Minibinder substitutions against an Oceanihabitans sediminis protein

The target is the glucosamine inositolphosphorylceramide transferase 1 N-terminal domain-containing protein from Oceanihabitans sediminis, possibly just one domain of it. Its site consists of several β-strands and their adjoining loops.

Target sequence: MQSLKPIKLPKDEFWADPFLFPYKGEAYVFFEIYSYKTKLGKISCGRIQNNEIVEVQDILDFDYHLSYPFIFEEDDSIFMIPETSDNNQVEIYKCESFPNKWSLYATAFEGEKIVDTSYYKDENGQRWLFLNKAFGEHSSNLYIYKIDSLKLNKIETHKKNPVIIDTRLAKMQVRFSI

Starting binder, 66 residues: GKYLFIFPIKEPDGSIEIEIEIDKETGKVDIDVNVEAASPKVFRRYLKEILRIITETLNYFNRYHS

Predicted starting complex, target first:
Amino acid sequence: MQSLKPIKLPKDEFWADPFLFPYKGEAYVFFEIYSYKTKLGKISCGRIQNNEIVEVQDILDFDYHLSYPFIFEEDDSIFMIPETSDNNQVEIYKCESFPNKWSLYATAFEGEKIVDTSYYKDENGQRWLFLNKAFGEHSSNLYIYKIDSLKLNKIETHKKNPVIIDTRLAKMQVRFSI
Amino acid sequence: GKYLFIFPIKEPDGSIEIEIEIDKETGKVDIDVNVEAASPKVFRRYLKEILRIITETLNYFNRYHS
């Protein structure tokens, strides 16, 4: 795990949840910028050069909180699944022009508070979503779903969901498969 | 063949151990997670870290072994 050089941040902000993405020979990082003024996160992007983040620009900036910019490539297209629990749904975005033009591609889990959504396509072509469902201020459980496509037309729950449960105990062991 | 990834993380307020076993022949992934957390807030933070470790490991493996 590599560390970047220390970065001087504006005093009214913090930066969090970095996701690296290589594009055309350059290393990009997508991350949350949280504003203490608005109390909202937005998604921003910068290019890593000489262990510094340069050319920082805003990518997604809405009237609800954004974080965890899970970015990935599939079939020559680039997608992002930011955390959008503040909008009570999962939202998948598709890149129209890298790095700063994105459009809403699909939604799912309407009415639910979902955080930390990540995507994995296995060697057999099965698509999986990994996510945490938040309950109250500090409770969260981990869920896994099979999906048919990034359009999210069919979503099948894992038989052991929630695969990790907050038991409020000092220790826990859990085993599951995908 | 089978591939095994182990991630031990120890902190003053808790610990995480994640074992990820991938069967390249079948594509089956078996995951074993052990967590100790001093509070629900620590557990919530650990759950985010567990999810990141699992998904990053799977996507890394798929990129180099697909």

The binder's third strand pairs with the target backbone from Ala170 to Ile178, while its helix lies across target residues including Tyr120, Phe130 and Leu142. All structures and outcomes here are computed, with no laboratory measurement behind them. Each variant is made from and compared with the baseline, the best design up to that point.

1. Leu58His changes a binder helix residue that rests against the target's Tyr120 and Phe130. Where this substitution is made, predicted affinity falls sharply. The variant has no reliable bound pose, so its contacts cannot be described. A flat, polar imidazole is probably a poor replacement for leucine against these two aromatic side chains. Leu58 stays.

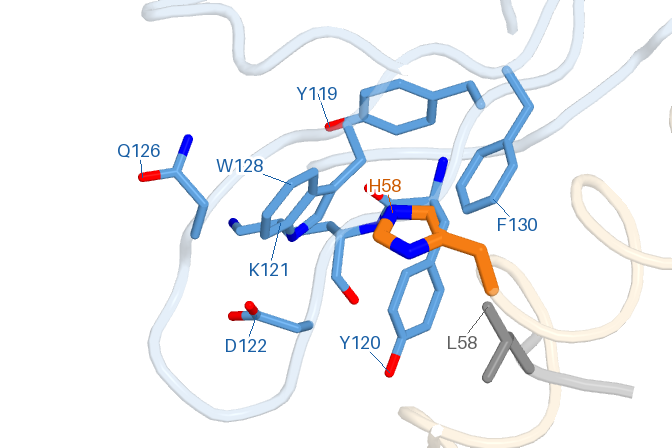
Leu58His laid onto the baseline pose near Tyr120 and Phe130, with the old side chain in gray, the new one in orange and target residues in blue. In every panel, a dashed line is a polar contact in that particular model; the discussion ignores those that don't recur across predictions.

2. Phe43Tyr adds a hydroxyl to a ring early in the binder helix that contacts the target's Ile165, Asp166 and Met172. The predicted effect on binding is strongly negative. Tyrosine still meets Asp166 and Met172 and forms a hydrogen bond to the Ile165 backbone, but the binder's Asp32 and Val33 lose their packing against the target's Arg175 and Ile164. Accommodating a polar group here may disturb the nearby strand by more than the new bond repays. Phe43 is kept.

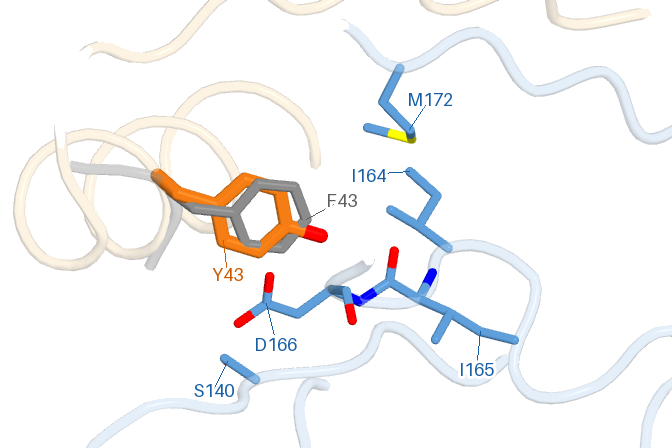
Phe43Tyr beside target residues Ile164, Ile165, Asp166 and Met172.

3. Glu36Asp shortens an acidic side chain on the binder's third strand that lies against the target's Lys171. Put simply, the binder is predicted to hold the target less tightly. Aspartate still touches Lys171, and the binder gains some packing on the target's Ala170 and Met172. However, binder Asp32 loses its hydrogen bond to Gln173 and its packing on Arg175, and binder Thr26 loses a hydrogen bond to Asn124. The shorter side chain, which is also less suited to a β-strand, may alter how the whole strand sits. Glu36 remains.

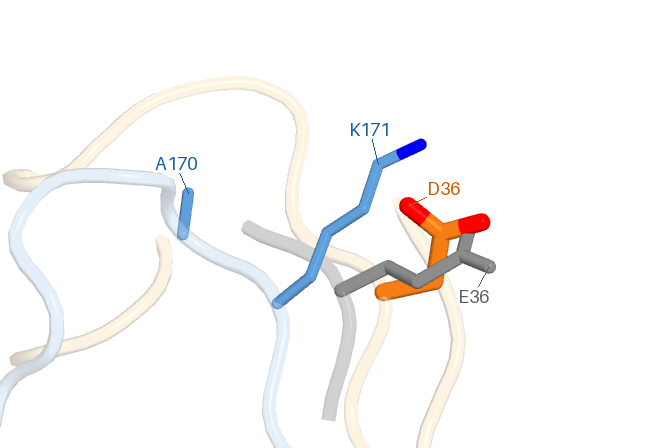
Glu36Asp with the target's Ala170 and Lys171.

4. Leu58Val puts a smaller hydrophobic residue at the binder helix position that meets the target's Tyr120 and Phe130. The modelled result is much looser binding than the baseline. As with histidine, no dependable pose emerges, so nonpolar character alone does not seem to be enough. Valine has less reach than leucine and branches at the β-carbon, which helices tolerate less well. The substitution is dropped.

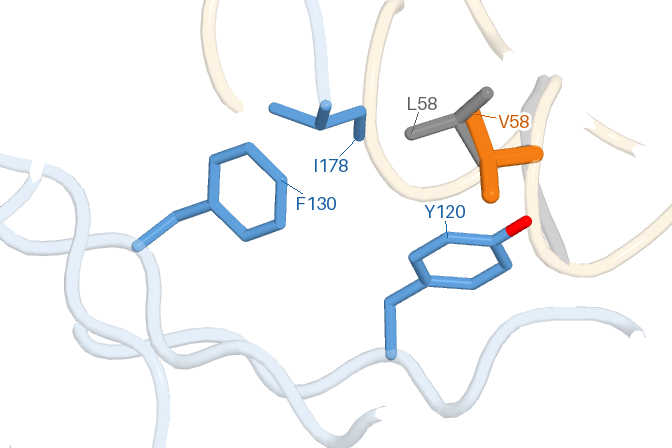
Leu58Val near target residues Tyr120, Phe130 and Ile178.

5. Ala37Pro sits at the end of the binder's third strand, where alanine makes a backbone hydrogen bond with the target's Ala170. With proline here, predicted affinity climbs. The hydrogen bond disappears, and the proline ring lies against Ala170 instead. Proline has no amide hydrogen to donate, but it restricts the backbone, and stiffening the approach to the helix may be worth more than the last bond of the strand pairing. This variant becomes the baseline.

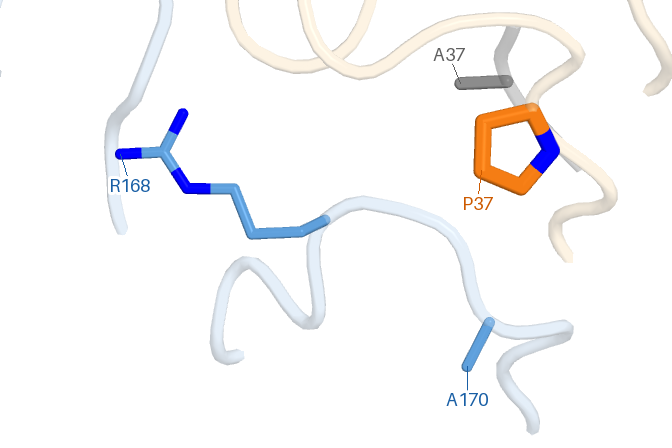
Ala37Pro next to the target's Arg168 and Ala170.

6. Thr55Ile replaces a binder helix residue that packs against the target's Ser118 and Phe130. Its effect on computed binding is strongly negative. No trustworthy bound arrangement is found. Both residues are β-branched, but isoleucine is larger and lacks the hydroxyl, so the space beside Ser118 may be too tight for it or may favor some polarity. The baseline keeps Thr55.

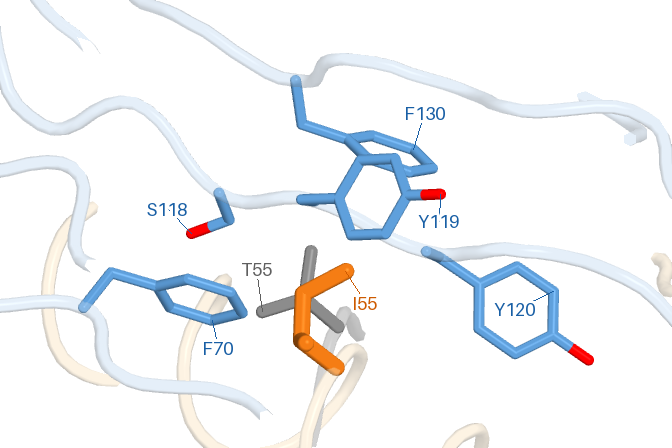
Thr55Ile among target residues Phe70, Ser118, Tyr120 and Phe130.

7. Tyr46Phe removes the hydroxyl from a binder helix residue that has no stable contact with the target. In short, the binder is expected to stick more tightly. Phenylalanine makes no lasting target contact either, so the interface does not explain the gain. One possibility is that the less polar ring packs better within the binder. The substitution is carried forward, giving a baseline of Ala37Pro/Tyr46Phe.

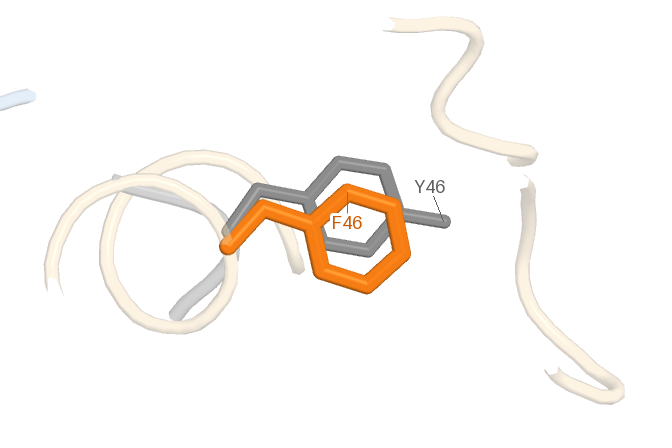
Tyr46Phe, with no target residue close enough to be drawn.

8. Val29Ala trims a residue on the binder's third strand that both pairs with the backbone of the target's Ile178 and packs against that residue. The variant is predicted to bind more loosely than the baseline. The backbone hydrogen bond survives, but the packing is lost. Valine probably contributes both hydrophobic contact and a preference for strand geometry at this end of the pairing. Val29 is retained.

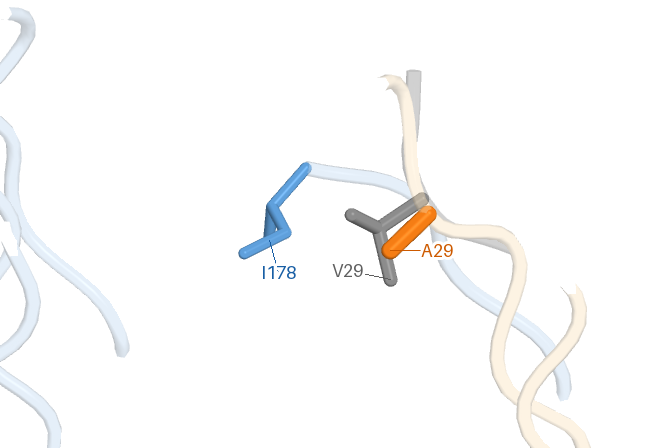
Val29Ala opposite the target's Ile178.

9. Phe61Tyr adds a hydroxyl late in the binder helix, at a position without persistent target contact. Where this change is made, modelled affinity drops steeply. Tyrosine forms no regular contact with the target either, yet the binder shifts its pose. No direct interaction accounts for this, though the hydroxyl may upset internal packing that positions the helix. The baseline is unchanged.

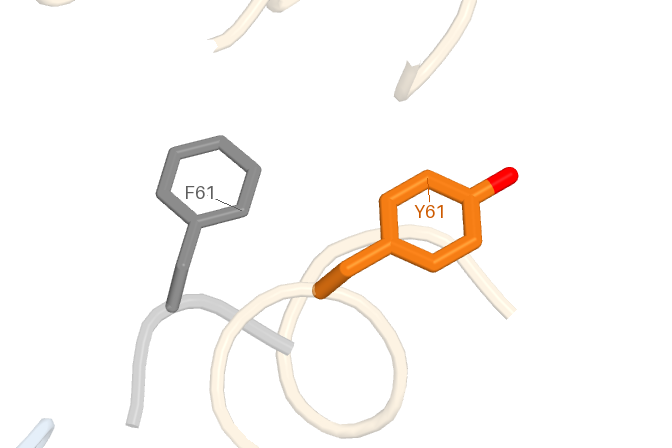
Phe61Tyr in an overlay of the two binders, with no target residue near enough to be shown.

10. Asp32Glu lengthens an acidic residue on the binder's third strand that hydrogen-bonds to the target's Gln173 and both packs against and forms a salt bridge with Arg175. The predicted effect on binding is about neutral. Glutamate preserves all these interactions, and the binder's Asn34 adds a hydrogen bond to Gln173. The flexible target side chains can apparently meet a carboxylate at either length. With no clear gain, Asp32 stays.

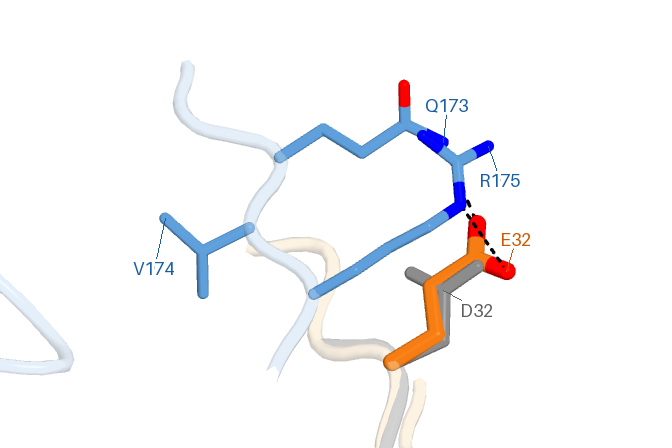
Asp32Glu with target residues Gln173, Val174 and Arg175.

11. Lys41Glu reverses the charge of a residue near the start of the binder helix that leans on the target's His138. Put simply, the prediction is a weaker grip on the target. Glutamate still touches His138, but the binder's Arg44 loses its backbone hydrogen bond with that histidine. A negative charge may be unwelcome beside this loop, which already carries the target's Glu137. Lys41 is kept.

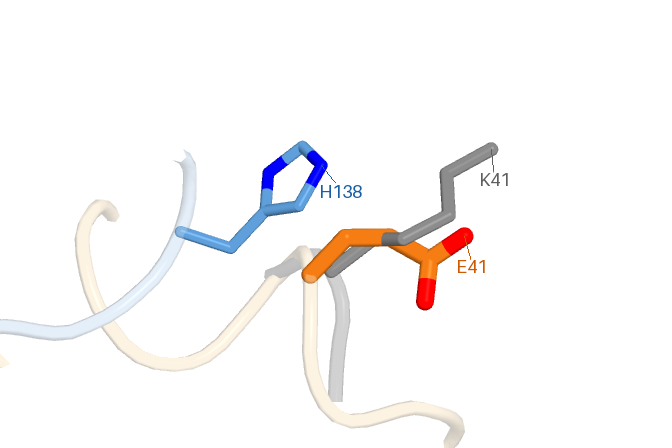
Lys41Glu beside the target's His138.

12. Phe43His places a smaller, polar ring at the binder helix position that contacts the target's Ile165, Asp166 and Met172. The variant is computed to be a looser binder than the baseline. Histidine touches Asp166 and hydrogen-bonds to it, but gives up Ile165 and Met172. Tyrosine also gained a hydrogen bond here and fared poorly, which suggests that the nonpolar fit of phenylalanine matters more than added polar contacts. Phe43 stays.

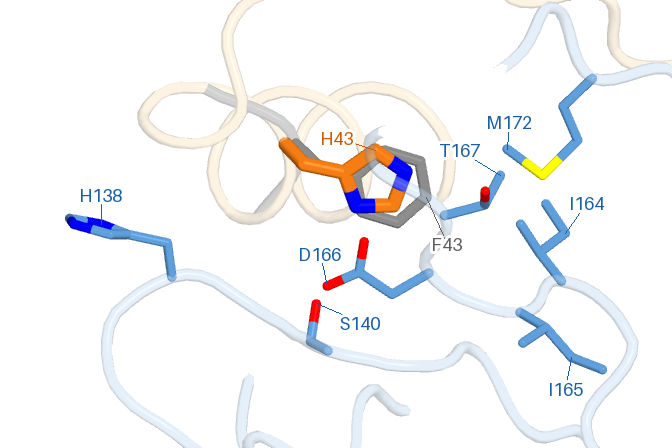
Phe43His near target residues Ile165, Asp166 and Met172.

13. Lys41Asn puts a neutral amide in place of the binder helix lysine that contacts the target's His138. With this substitution, predicted affinity is roughly preserved. Asparagine keeps the His138 contact and hydrogen-bonds to the target's Arg168. The binder gains packing on the target's Thr167 and Leu169, while its Phe43 loses Met172 and its Leu47 loses Asn132 and Ser140. These changes may offset one another, and the position seems to tolerate losing a positive charge better than gaining a negative one. The substitution is not adopted.

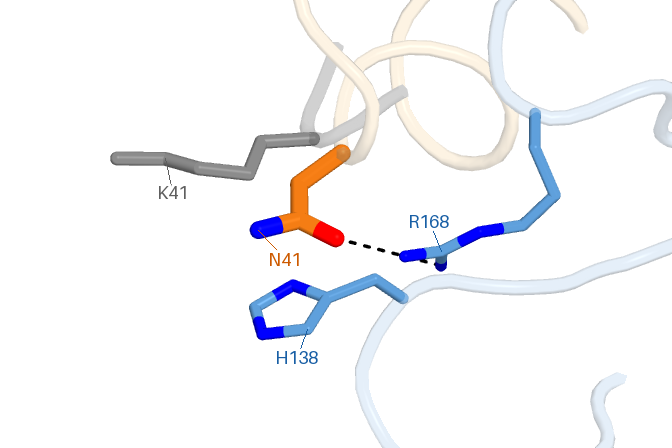
Lys41Asn with the target's His138 and Arg168.

14. Leu58Ile swaps in an isomer of the binder helix leucine that packs against the target's Tyr120 and Phe130. The effect on predicted binding is strongly negative. Isoleucine reaches both aromatic residues, but the binder's Ile54, one turn away, loses contact with Phe130. Since size and hydrophobicity are essentially unchanged, leucine's shape and helix preference are the likely advantage, consistent with the histidine and valine results. Leu58 remains.

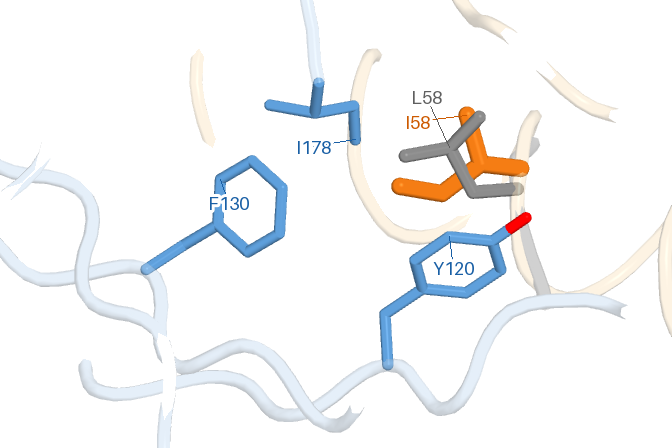
Leu58Ile alongside target residues Tyr120, Phe130 and Ile178.

15. Leu51Phe enlarges a residue in the middle of the binder helix that sits against the target's Phe130, Leu131 and Leu142. In plain terms, the binder is expected to stick far less tightly. The ring keeps those contacts and reaches the target's Tyr143, Ile144 and Val163, while binder Leu47 gains contact with Asp166. However, binder Val33 loses Ile164, and both Lys41's packing on His138 and Arg44's backbone bond with it disappear. The extra bulk probably forces the binder to sit differently, at a cost to the surrounding interface. Leu51 is retained.

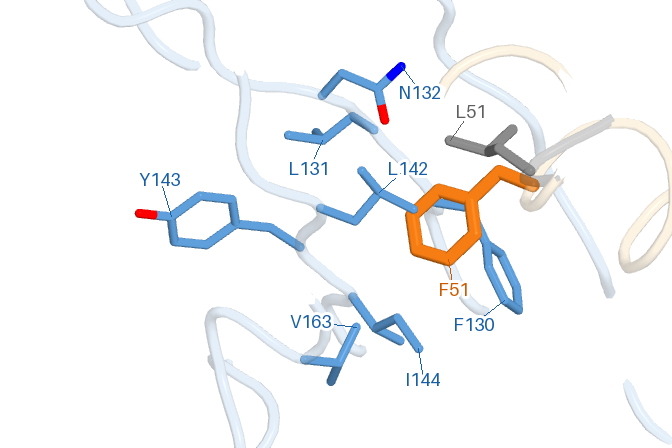
Leu51Phe among target residues Phe130, Leu131, Leu142, Tyr143, Ile144 and Val163.

The best design overall is Ala37Pro/Tyr46Phe. It has a confidently modelled interface and is predicted to bind far better than the starting binder.

Final sequence: GKYLFIFPIKEPDGSIEIEIEIDKETGKVDIDVNVEPASPKVFRRFLKEILRIITETLNYFNRYHS

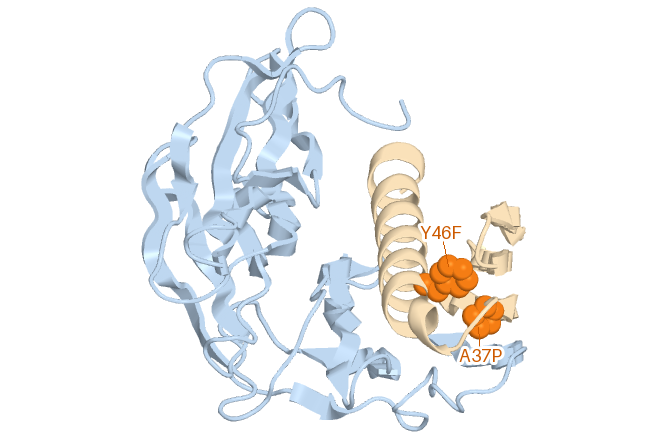
The whole final complex, with the target in pale blue, the binder in pale orange and the side chains changed by Ala37Pro/Tyr46Phe as orange spheres.

Against this target, the predictions favor a paired strand together with a closely fitted helix. The binder's Val29, Ile31, Val33 and Val35 provide backbone pairing and hydrophobic packing along the target's Met172 to Ile178, and trimming Val29 to alanine is unfavorable. Either acidic residue serves at binder position 32, opposite the target's Arg175, whereas glutamate is preferred to aspartate at 36, beside Lys171. Proline is favored over alanine where the strand ends, at 37.

On the binder helix, the predictions favor phenylalanine at 43, leucine at 51 and 58, and threonine at 55, the last three all meeting the target's Phe130. Binder Arg44, Leu47, Lys48, Arg52, Ile54, Asn59 and Asn62 also carry the modelled interface, though they were not varied. Position 41 accepts lysine or asparagine, and phenylalanine is preferred to tyrosine at 46 and 61, away from the target. The changes they advise against are polar rings at 43, an acid at 41, added bulk at 51 or 55, and polar or β-branched replacements at 58, even when these bring new contacts.